Designing a minibinder against an archaeal O-6-methylguanine DNA methyltransferase

The target was O-6-methylguanine DNA methyltransferase from Archaea.

Target sequence: MWLKVVKMNLYGFEVKVVFLVNANIVLAYAWHYDEKRALNHLNKIKKFHNLKGYVKKSNKLEAWLKKKIEETVIDGMEFDLPEFNYKNKLVYENIIKISKGKTATYAQIAKKSKVKYTELLATLMKNPFQVLIPCHRLLTNKGTLFGFYPLGKEVKRKLLELEGVRLKR

Starting binder sequence: SDALYDAFIPALRELAKQKEKSDPDMSELLRKLAKDAADEQKKGEDPEKFIKLVLESIKAMFDDSEEVLDALEKAVRNN

This is the structural model for those sequences.
């Protein structure tokens, strides 16, 4: 298994992306500004969801992900979450239903998903398909960004602007 | 033991009060985490595991959290 350093441009942000794969199915991906942190984050996602798979880097998977992100952010398509037993799956399902150009609050998702705030935060940190499960569409009750682990809230701001959401400066 | 919860929960509430005007979103989050902590305490859940999860979540989810994290860590470490 040969590892290639793969850079992905996410609307002006250069990131490193790694994938967790089983039987030719992508189970999760993680990204960060460097490979070591991306791998560390992927391992945390794998552990949280008790996923079985191997780490893979591939230009084909990066191209696939870039296309899926454009489908979500530009075309407004809903992501079909793979049929695995992701922890707190209802949280991800409720986030997927937030349309391009719309937002929801963290409180709304926690209530709808019947989870406590601490569990919501843990679940968001372990999003197996960040952006495809559009956690960037979550705001505070006051309409602020709060944060966007692991890439930072300026990535979240850019994604929302591309989706036509007006944000306070 | 209840000693860690007895330090952590008031620390969350005091920080929420301090942030009420300057950072109302952080204040509201801290109040909700305090409520979750009180519920976990009633269940008898392991305070060290829960506190670690809260601190890691704040650190990971919020870019401007160092002051809050430092205050919470000090409150727990003194117990």
């Amino acid at each position: 298994m040969w590892l290639k350093v793969v850079k992905m441009n996410l609307y002006g942000f250069e990131v490193k992306v790694v994938f967790l794969v089983n039987a030719n199915i992508v189970l999760a991906y993680a990204w960060h500004y460097d490979e070591k942190r991306a791998l560390n984050h992927l391992n945390k996602i794998k552990k949280f969801h008790n996923l079985k798979g191997y780490v893979k880097k591939s230009n084909k998977l990066e191209a696939w992900l870039k296309k899926k992100i454009e489908e979500t952010v530009i075309d407004g398509m809903e992501f079909d979450l793979p049929e695995f037993n992701y922890k707190n799956k209802l949280v991800y399902e409720n986030i997927i239903k937030i349309s391009k150009g719309k937002t929801a609050t963290y409180a709304q998702i926690a209530k709808k998903s019947k989870v406590k705030y601490t569990e919501l935060l843990a679940t968001l940190m372990k999003n197996p398909f960040q952006v495809l499960i559009p956690c960037h569409r979550l705001l505070t009750n006051k309409g602020t960004l709060f944060g966007f682990y692991p890439l930072g809230k300026e990535v979240k701001r850019k994604l929302l602007e591309l989706e036509g959401v007006r944000l306070k400066r | 033991s209840d000693a860690l919860y007895d330090a952590f929960i008031p620390a969350l509430r005091e920080l929420a009060k301090q942030k009420e005007k300057s950072d109302p979103d952080m204040s509201e989050l801290l109040r909700k985490l305090a409520k979750d902590a009180a519920d976990e305490q009633k269940k008898g859940e392991d305070p060290e595991k829960f506190i670690k999860l809260v601190l890691e979540s704040i650190k990971a989810m919020f870019d401007d959290s160092e002051e809050v994290l430092d205050a919470l860590e000090k409150a727990v470490r003194n117990n």

All structures and binding effects described here were predicted by computation, and none was measured.

Round 1. With D36->M in the binder's helix 2, predicted affinity for the target fell. The aspartate had hydrogen-bonded to the backbone of target Y117 and T118, and also to the T118 side chain. The variant could not be placed on the target with confidence, so its contacts were unknown. Methionine lacks the carboxylate that made those bonds, which probably explained the loss. The starting design remained the running best.

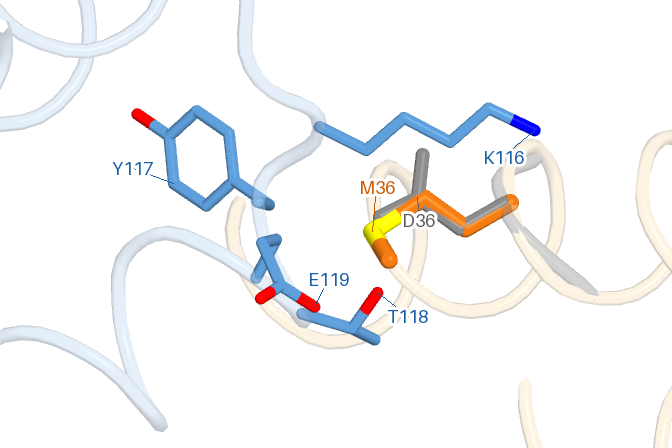
D36->M laid onto the earlier design's pose, with the old side chain in gray, the new one in orange and target K116, Y117, T118 and E119 in blue. Throughout, dashed lines are the polar contacts of just the one model drawn; some don't hold up in repeat predictions, and the text doesn't count them.

Round 2. It seemed from the predictions that K32->Y in helix 2 and A60->G in helix 3 left affinity higher. The binder's lysine had rested against target Y117; tyrosine kept that contact and also reached A107. Glycine, having no side chain, only grazed target M125 and Y149, where alanine had packed. The broad aromatic ring may have covered the target better, but neither substitution was tested alone. Both were carried forward.

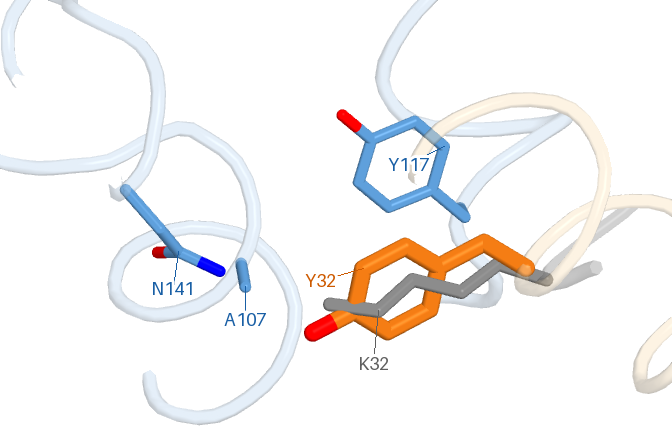
K32->Y with target A107, Y117 and N141.

Round 3. For L33->F in helix 2, modelled binding held about steady versus the running best. Leucine had only brushed target T118, whereas phenylalanine lay against both T118 and L121. The extra contact brought no evident benefit, a reminder that touching more of a target need not improve a design. Leucine was retained.

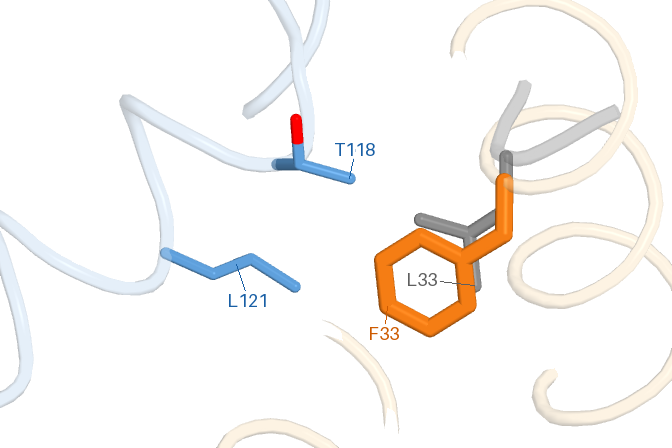
L33->F with target T118 and L121.

Round 4. Bearing the D25->M substitution in helix 2, the binder was predicted to bind far less strongly. The aspartate had hydrogen-bonded to T140 and T144 in a target loop and sat against T140 and F146. No reliable bound arrangement emerged for the variant. Threonine hydroxyls are good partners for a carboxylate, so a longer, nonpolar side chain was probably a poor match for this loop. D25 stayed.

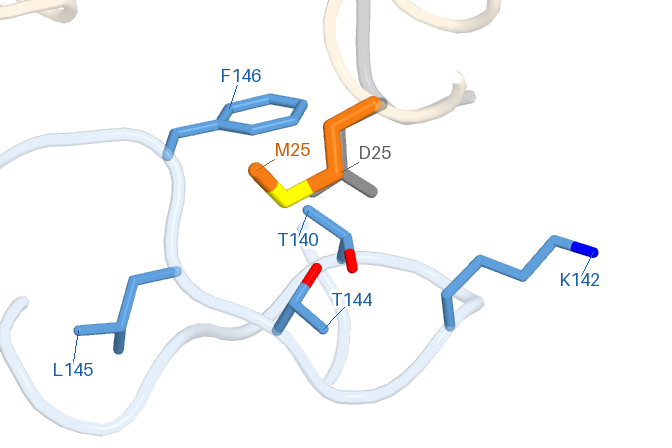
D25->M with target T140, K142, T144, L145 and F146.

Round 5. Carrying Y32->I in helix 2 and F50->M in helix 3, the binder was expected to attach less firmly. Binder Y32 had contacted target A107 and Y117, and binder F50 had contacted target T118. The new complex was too uncertain to interpret. Each substitution removed an aromatic ring and may have cost some packing, though their shares could not be separated. Neither was kept.

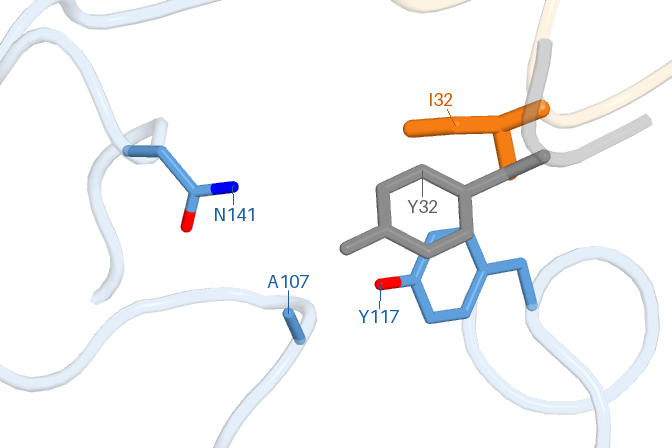
Y32->I with target A107, Y117 and N141.

Round 6. With Y32->I and D36->S, both in helix 2, computed affinity fell sharply. The pair removed the ring lying against target A107 and Y117, along with the carboxylate bonded to the backbone and side chain of target T118. Again the binder had no dependable placement. Serine can form hydrogen bonds, but it is shorter than aspartate and uncharged, so it may have been unable to take over. The running best was unchanged.

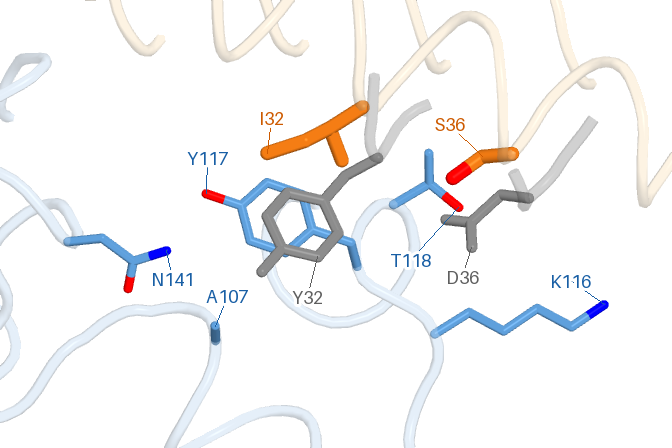
D36->S and Y32->I with target A107, K116, Y117, T118 and N141.

Round 7. It appeared that E40->D in helix 2 and S57->I in helix 3 left predicted affinity much higher. Binder position 40 kept its salt bridge to target K116 with a shorter side chain. At binder position 57, serine had touched only target L121, while isoleucine packed against T118, L121 and M125. Elsewhere, binder E56 gained a salt bridge to target K126, and binder K43 no longer sat near the like charge of target K116. A branched, nonpolar side chain plausibly suited this largely hydrophobic helix face, but the charge changes may also have helped, and neither substitution could take sole credit. Both entered the running best.

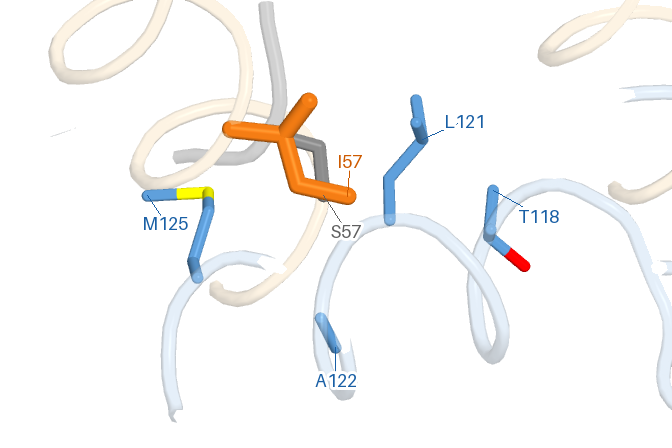
S57->I with target T118, L121, A122 and M125.

Round 8. For Y32->E and D36->L in helix 2, modelled binding deteriorated greatly versus the running best. In that design, binder Y32 lay against target Y117 and hydrogen-bonded to target N141; glutamate merely skimmed Y117. Leucine at binder position 36 touched target Y117 but made none of aspartate's hydrogen bonds, and binder L33 lost its contact with target T118. Leucine resembles aspartate in shape, which suggested that polar bonds mattered here, although the missing ring could have contributed too. Both substitutions were dropped.

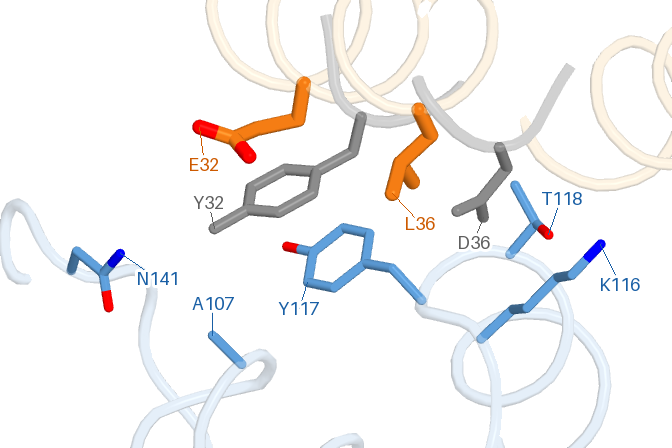
D36->L and Y32->E with target A107, K116, Y117, T118 and N141.

Round 9. Bearing E28->N in helix 2 and G60->I in helix 3, the binder bound much less strongly in the prediction. The glutamate had rested on target T140, whereas asparagine found no lasting partner. Isoleucine pressed against target M125 and Y149, which glycine had scarcely reached. Its bulk may have hindered the approach of helix 3, or the lost T140 contact may have mattered; the contacts did not settle which. The pair was discarded.

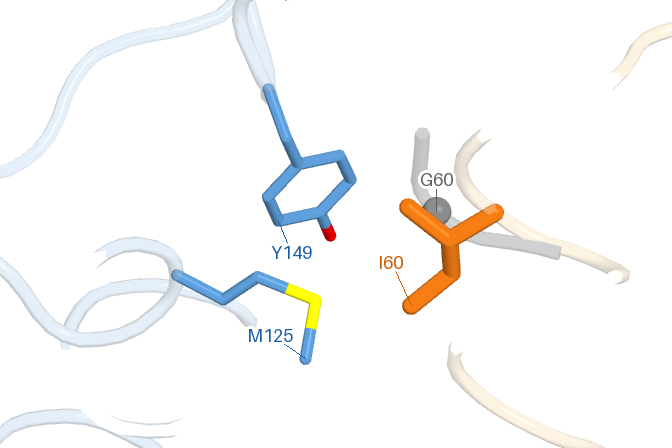
G60->I with target M125 and Y149.

Round 10. Carrying D36->S alone, the binder was expected to attach far less firmly. Aspartate had packed against target K116 and T118 and bonded to the Y117 and T118 backbone and the T118 side chain. Serine held no consistent contact. Binder L33 and F50 also came away from target T118, and binder I57 from target M125. This single substitution suggested that D36 was an anchor that helped seat both binder helices, and that polarity alone could not replace a carboxylate's reach and charge. D36 was retained.

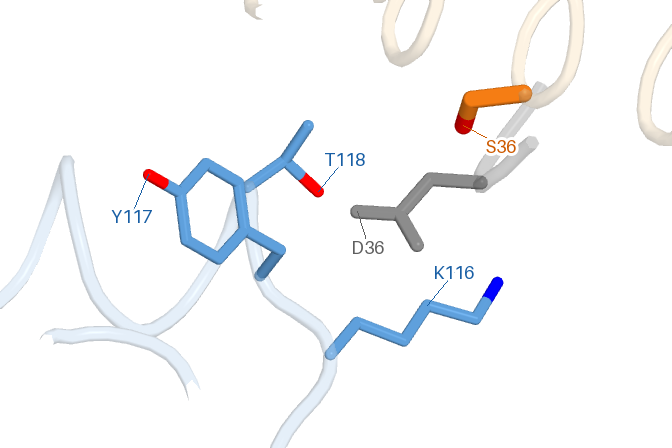
D36->S with target K116, Y117 and T118.

Round 11. With M61->Y in helix 3, predicted affinity rose. Methionine had lain among target M125, F146 and G147. Tyrosine kept those neighbors, added target L121 and Y149, and hydrogen-bonded to the L121 backbone, although binder I57 lost touch with target M125. The ring probably filled the space between the target's helix and its aromatic-rich loop more completely than the slender methionine had. Y61 became part of the running best.

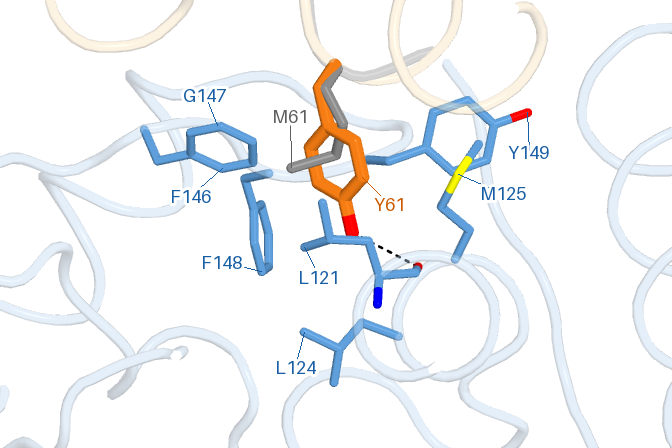
M61->Y with target L121, L124, M125, F146, G147, F148 and Y149.

Round 12. It seemed that D36->S and Y61->P left computed affinity far lower. Gone were the carboxylate that bonded to target Y117 and T118 and the ring that reached from target L121 to Y149. The variant's position on the target was too doubtful to give new contacts. D36->S had already been costly alone, so proline's share was unknown, though it offers little surface and can distort a helix. Neither substitution was adopted.

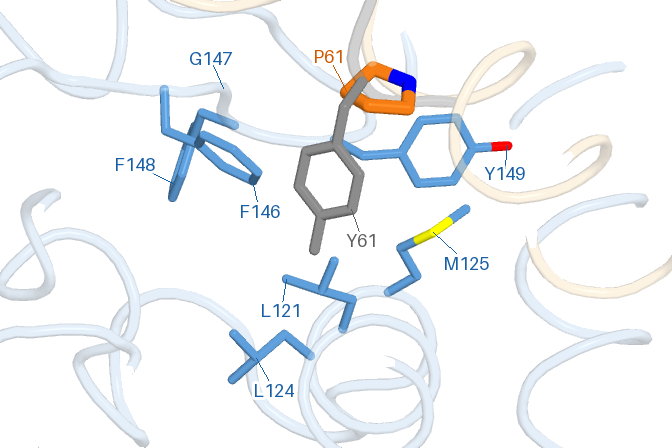
Y61->P with target L121, L124, M125, F146, G147, F148 and Y149.

Round 13. For E56->W and G60->E in helix 3, predicted binding deteriorated versus the running best. Tryptophan traded a salt bridge with target K126 for packing against M125. Glutamate at binder position 60 leaned on target Y149, which glycine had only grazed. Binder L29 gained contact with target Y117 and binder Y61 gained a hydrogen bond to target Y106, while binder I57 left target T118. The lost salt bridge, or a charge placed beside a hydrophobic patch, may have outweighed the gains. E56 and G60 stayed.

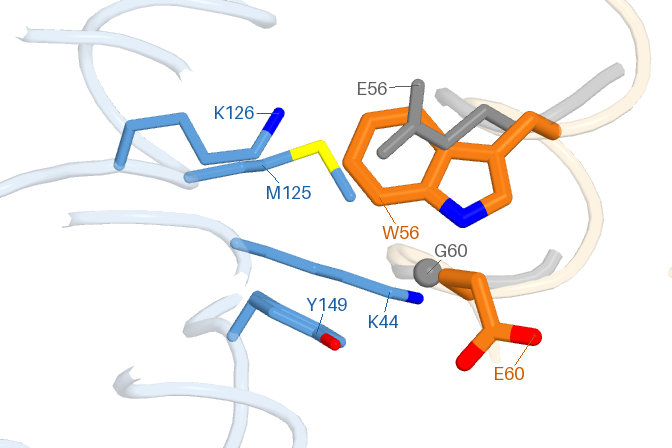
E56->W and G60->E with target K44, M125, K126 and Y149.

Round 14. Bearing L33->Q in helix 2 and Y61->F in helix 3, the binder was predicted to bind with roughly unchanged strength. Glutamine made only glancing contact with target T118, where leucine had packed. Phenylalanine kept all of tyrosine's packing partners but lacked the hydroxyl that bonded to the target's L121 backbone. Binder E28 and I57 picked up contacts with target N141 and M125, respectively. The ring at position 61 thus seemed more important than its hydroxyl, unless the two substitutions offset each other. The running best kept L33 and Y61.

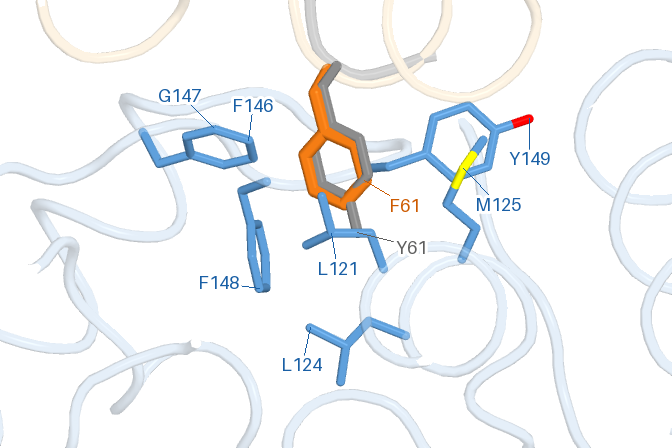
Y61->F with target L121, L124, M125, F146, G147, F148 and Y149.

Round 15. Carrying Y32->M and Y61->D, the binder was expected to attach much less firmly. Methionine still lay against target Y117 but lost tyrosine's hydrogen bond to N141. In place of the extensive packing of binder Y61, aspartate only brushed target M125, F148 and Y149, and neighboring binder F62 came off target F146. Binder D25 gained a salt bridge to target K153, and binder E28 settled against target T140, without making up the difference. A small, charged group in a hydrophobic site was a likely cause, though it was not tested alone. Both substitutions were rejected.

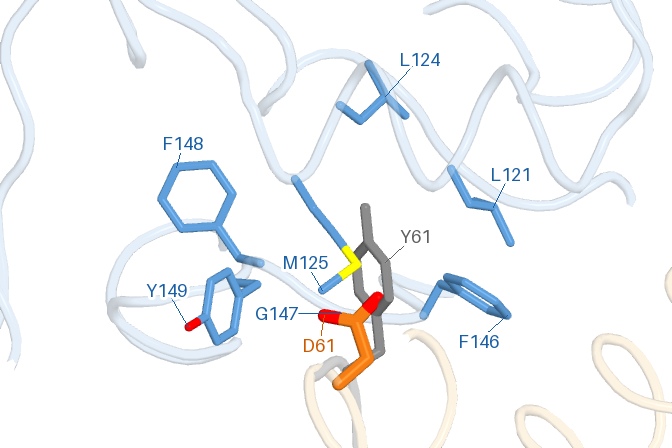
Y61->D with target L121, L124, M125, F146, G147, F148 and Y149.

Round 16. With E28->L in helix 2, modelled affinity fell. Glutamate had lightly touched target T140 and N141. Leucine packed more fully against T140, but binder Y32 lost its hydrogen bond to target N141. Nonpolar packing may have been a poor exchange for that bond along this polar stretch of loop. E28 was retained.

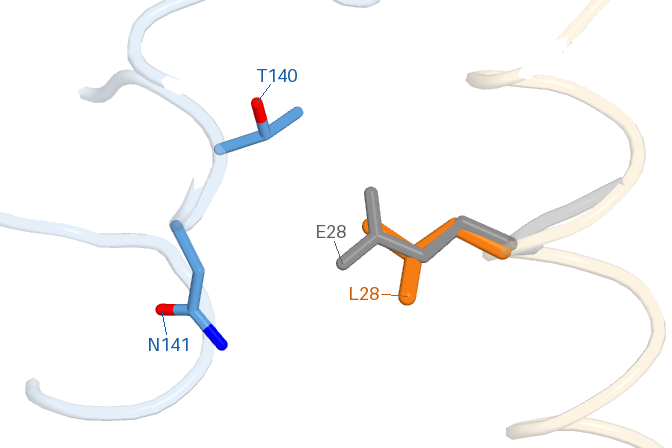
E28->L with target T140 and N141.

The best design overall came from round 11. It carried K32->Y, E40->D, S57->I, A60->G and M61->Y, and was predicted to bind far better than the starting design, with a confidently modelled interface.

Final binder sequence: SDALYDAFIPALRELAKQKEKSDPDMSELLRYLAKDAADDQKKGEDPEKFIKLVLEIIKGYFDDSEEVLDALEKAVRNN

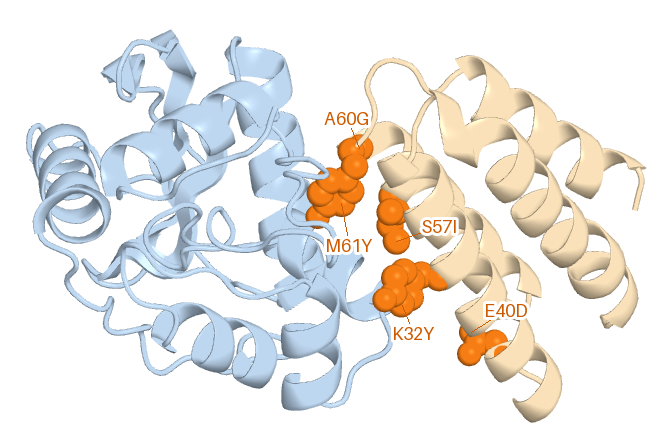
The whole final complex, with the target in pale blue, the binder in pale orange and the side chains that differ from the start as orange spheres.

Against this target, the predictions favored two aspartate anchors on the binder's helix 2. In the final design, binder D36 bonded to target Y117 and T118, and binder D25 to target T144 and the F146 backbone. Between them, tyrosine was preferred at binder position 32, beside target Y117 and N141, although that position was only ever changed together with another.

On helix 3, the predictions favored hydrophobic packing: an aromatic ring at binder position 61 among target L121, M125, F146 and Y149, and, on the evidence of paired substitutions, isoleucine at 57 and little bulk at 60. Binder L29, F50, L53 and F62 supplied further packing, while the acidic D40 and E56 paired with target K116 and K126. Binder position 33 appeared tolerant.

The clearest things to avoid were methionine at binder position 25, any of the tested replacements for D36, and leucine at 28. Pairs that removed the ring at 32, 50 or 61, or enlarged position 60, also lowered predicted affinity. Added contact was no guarantee of improvement, especially when a hydrogen bond or salt bridge was lost in exchange.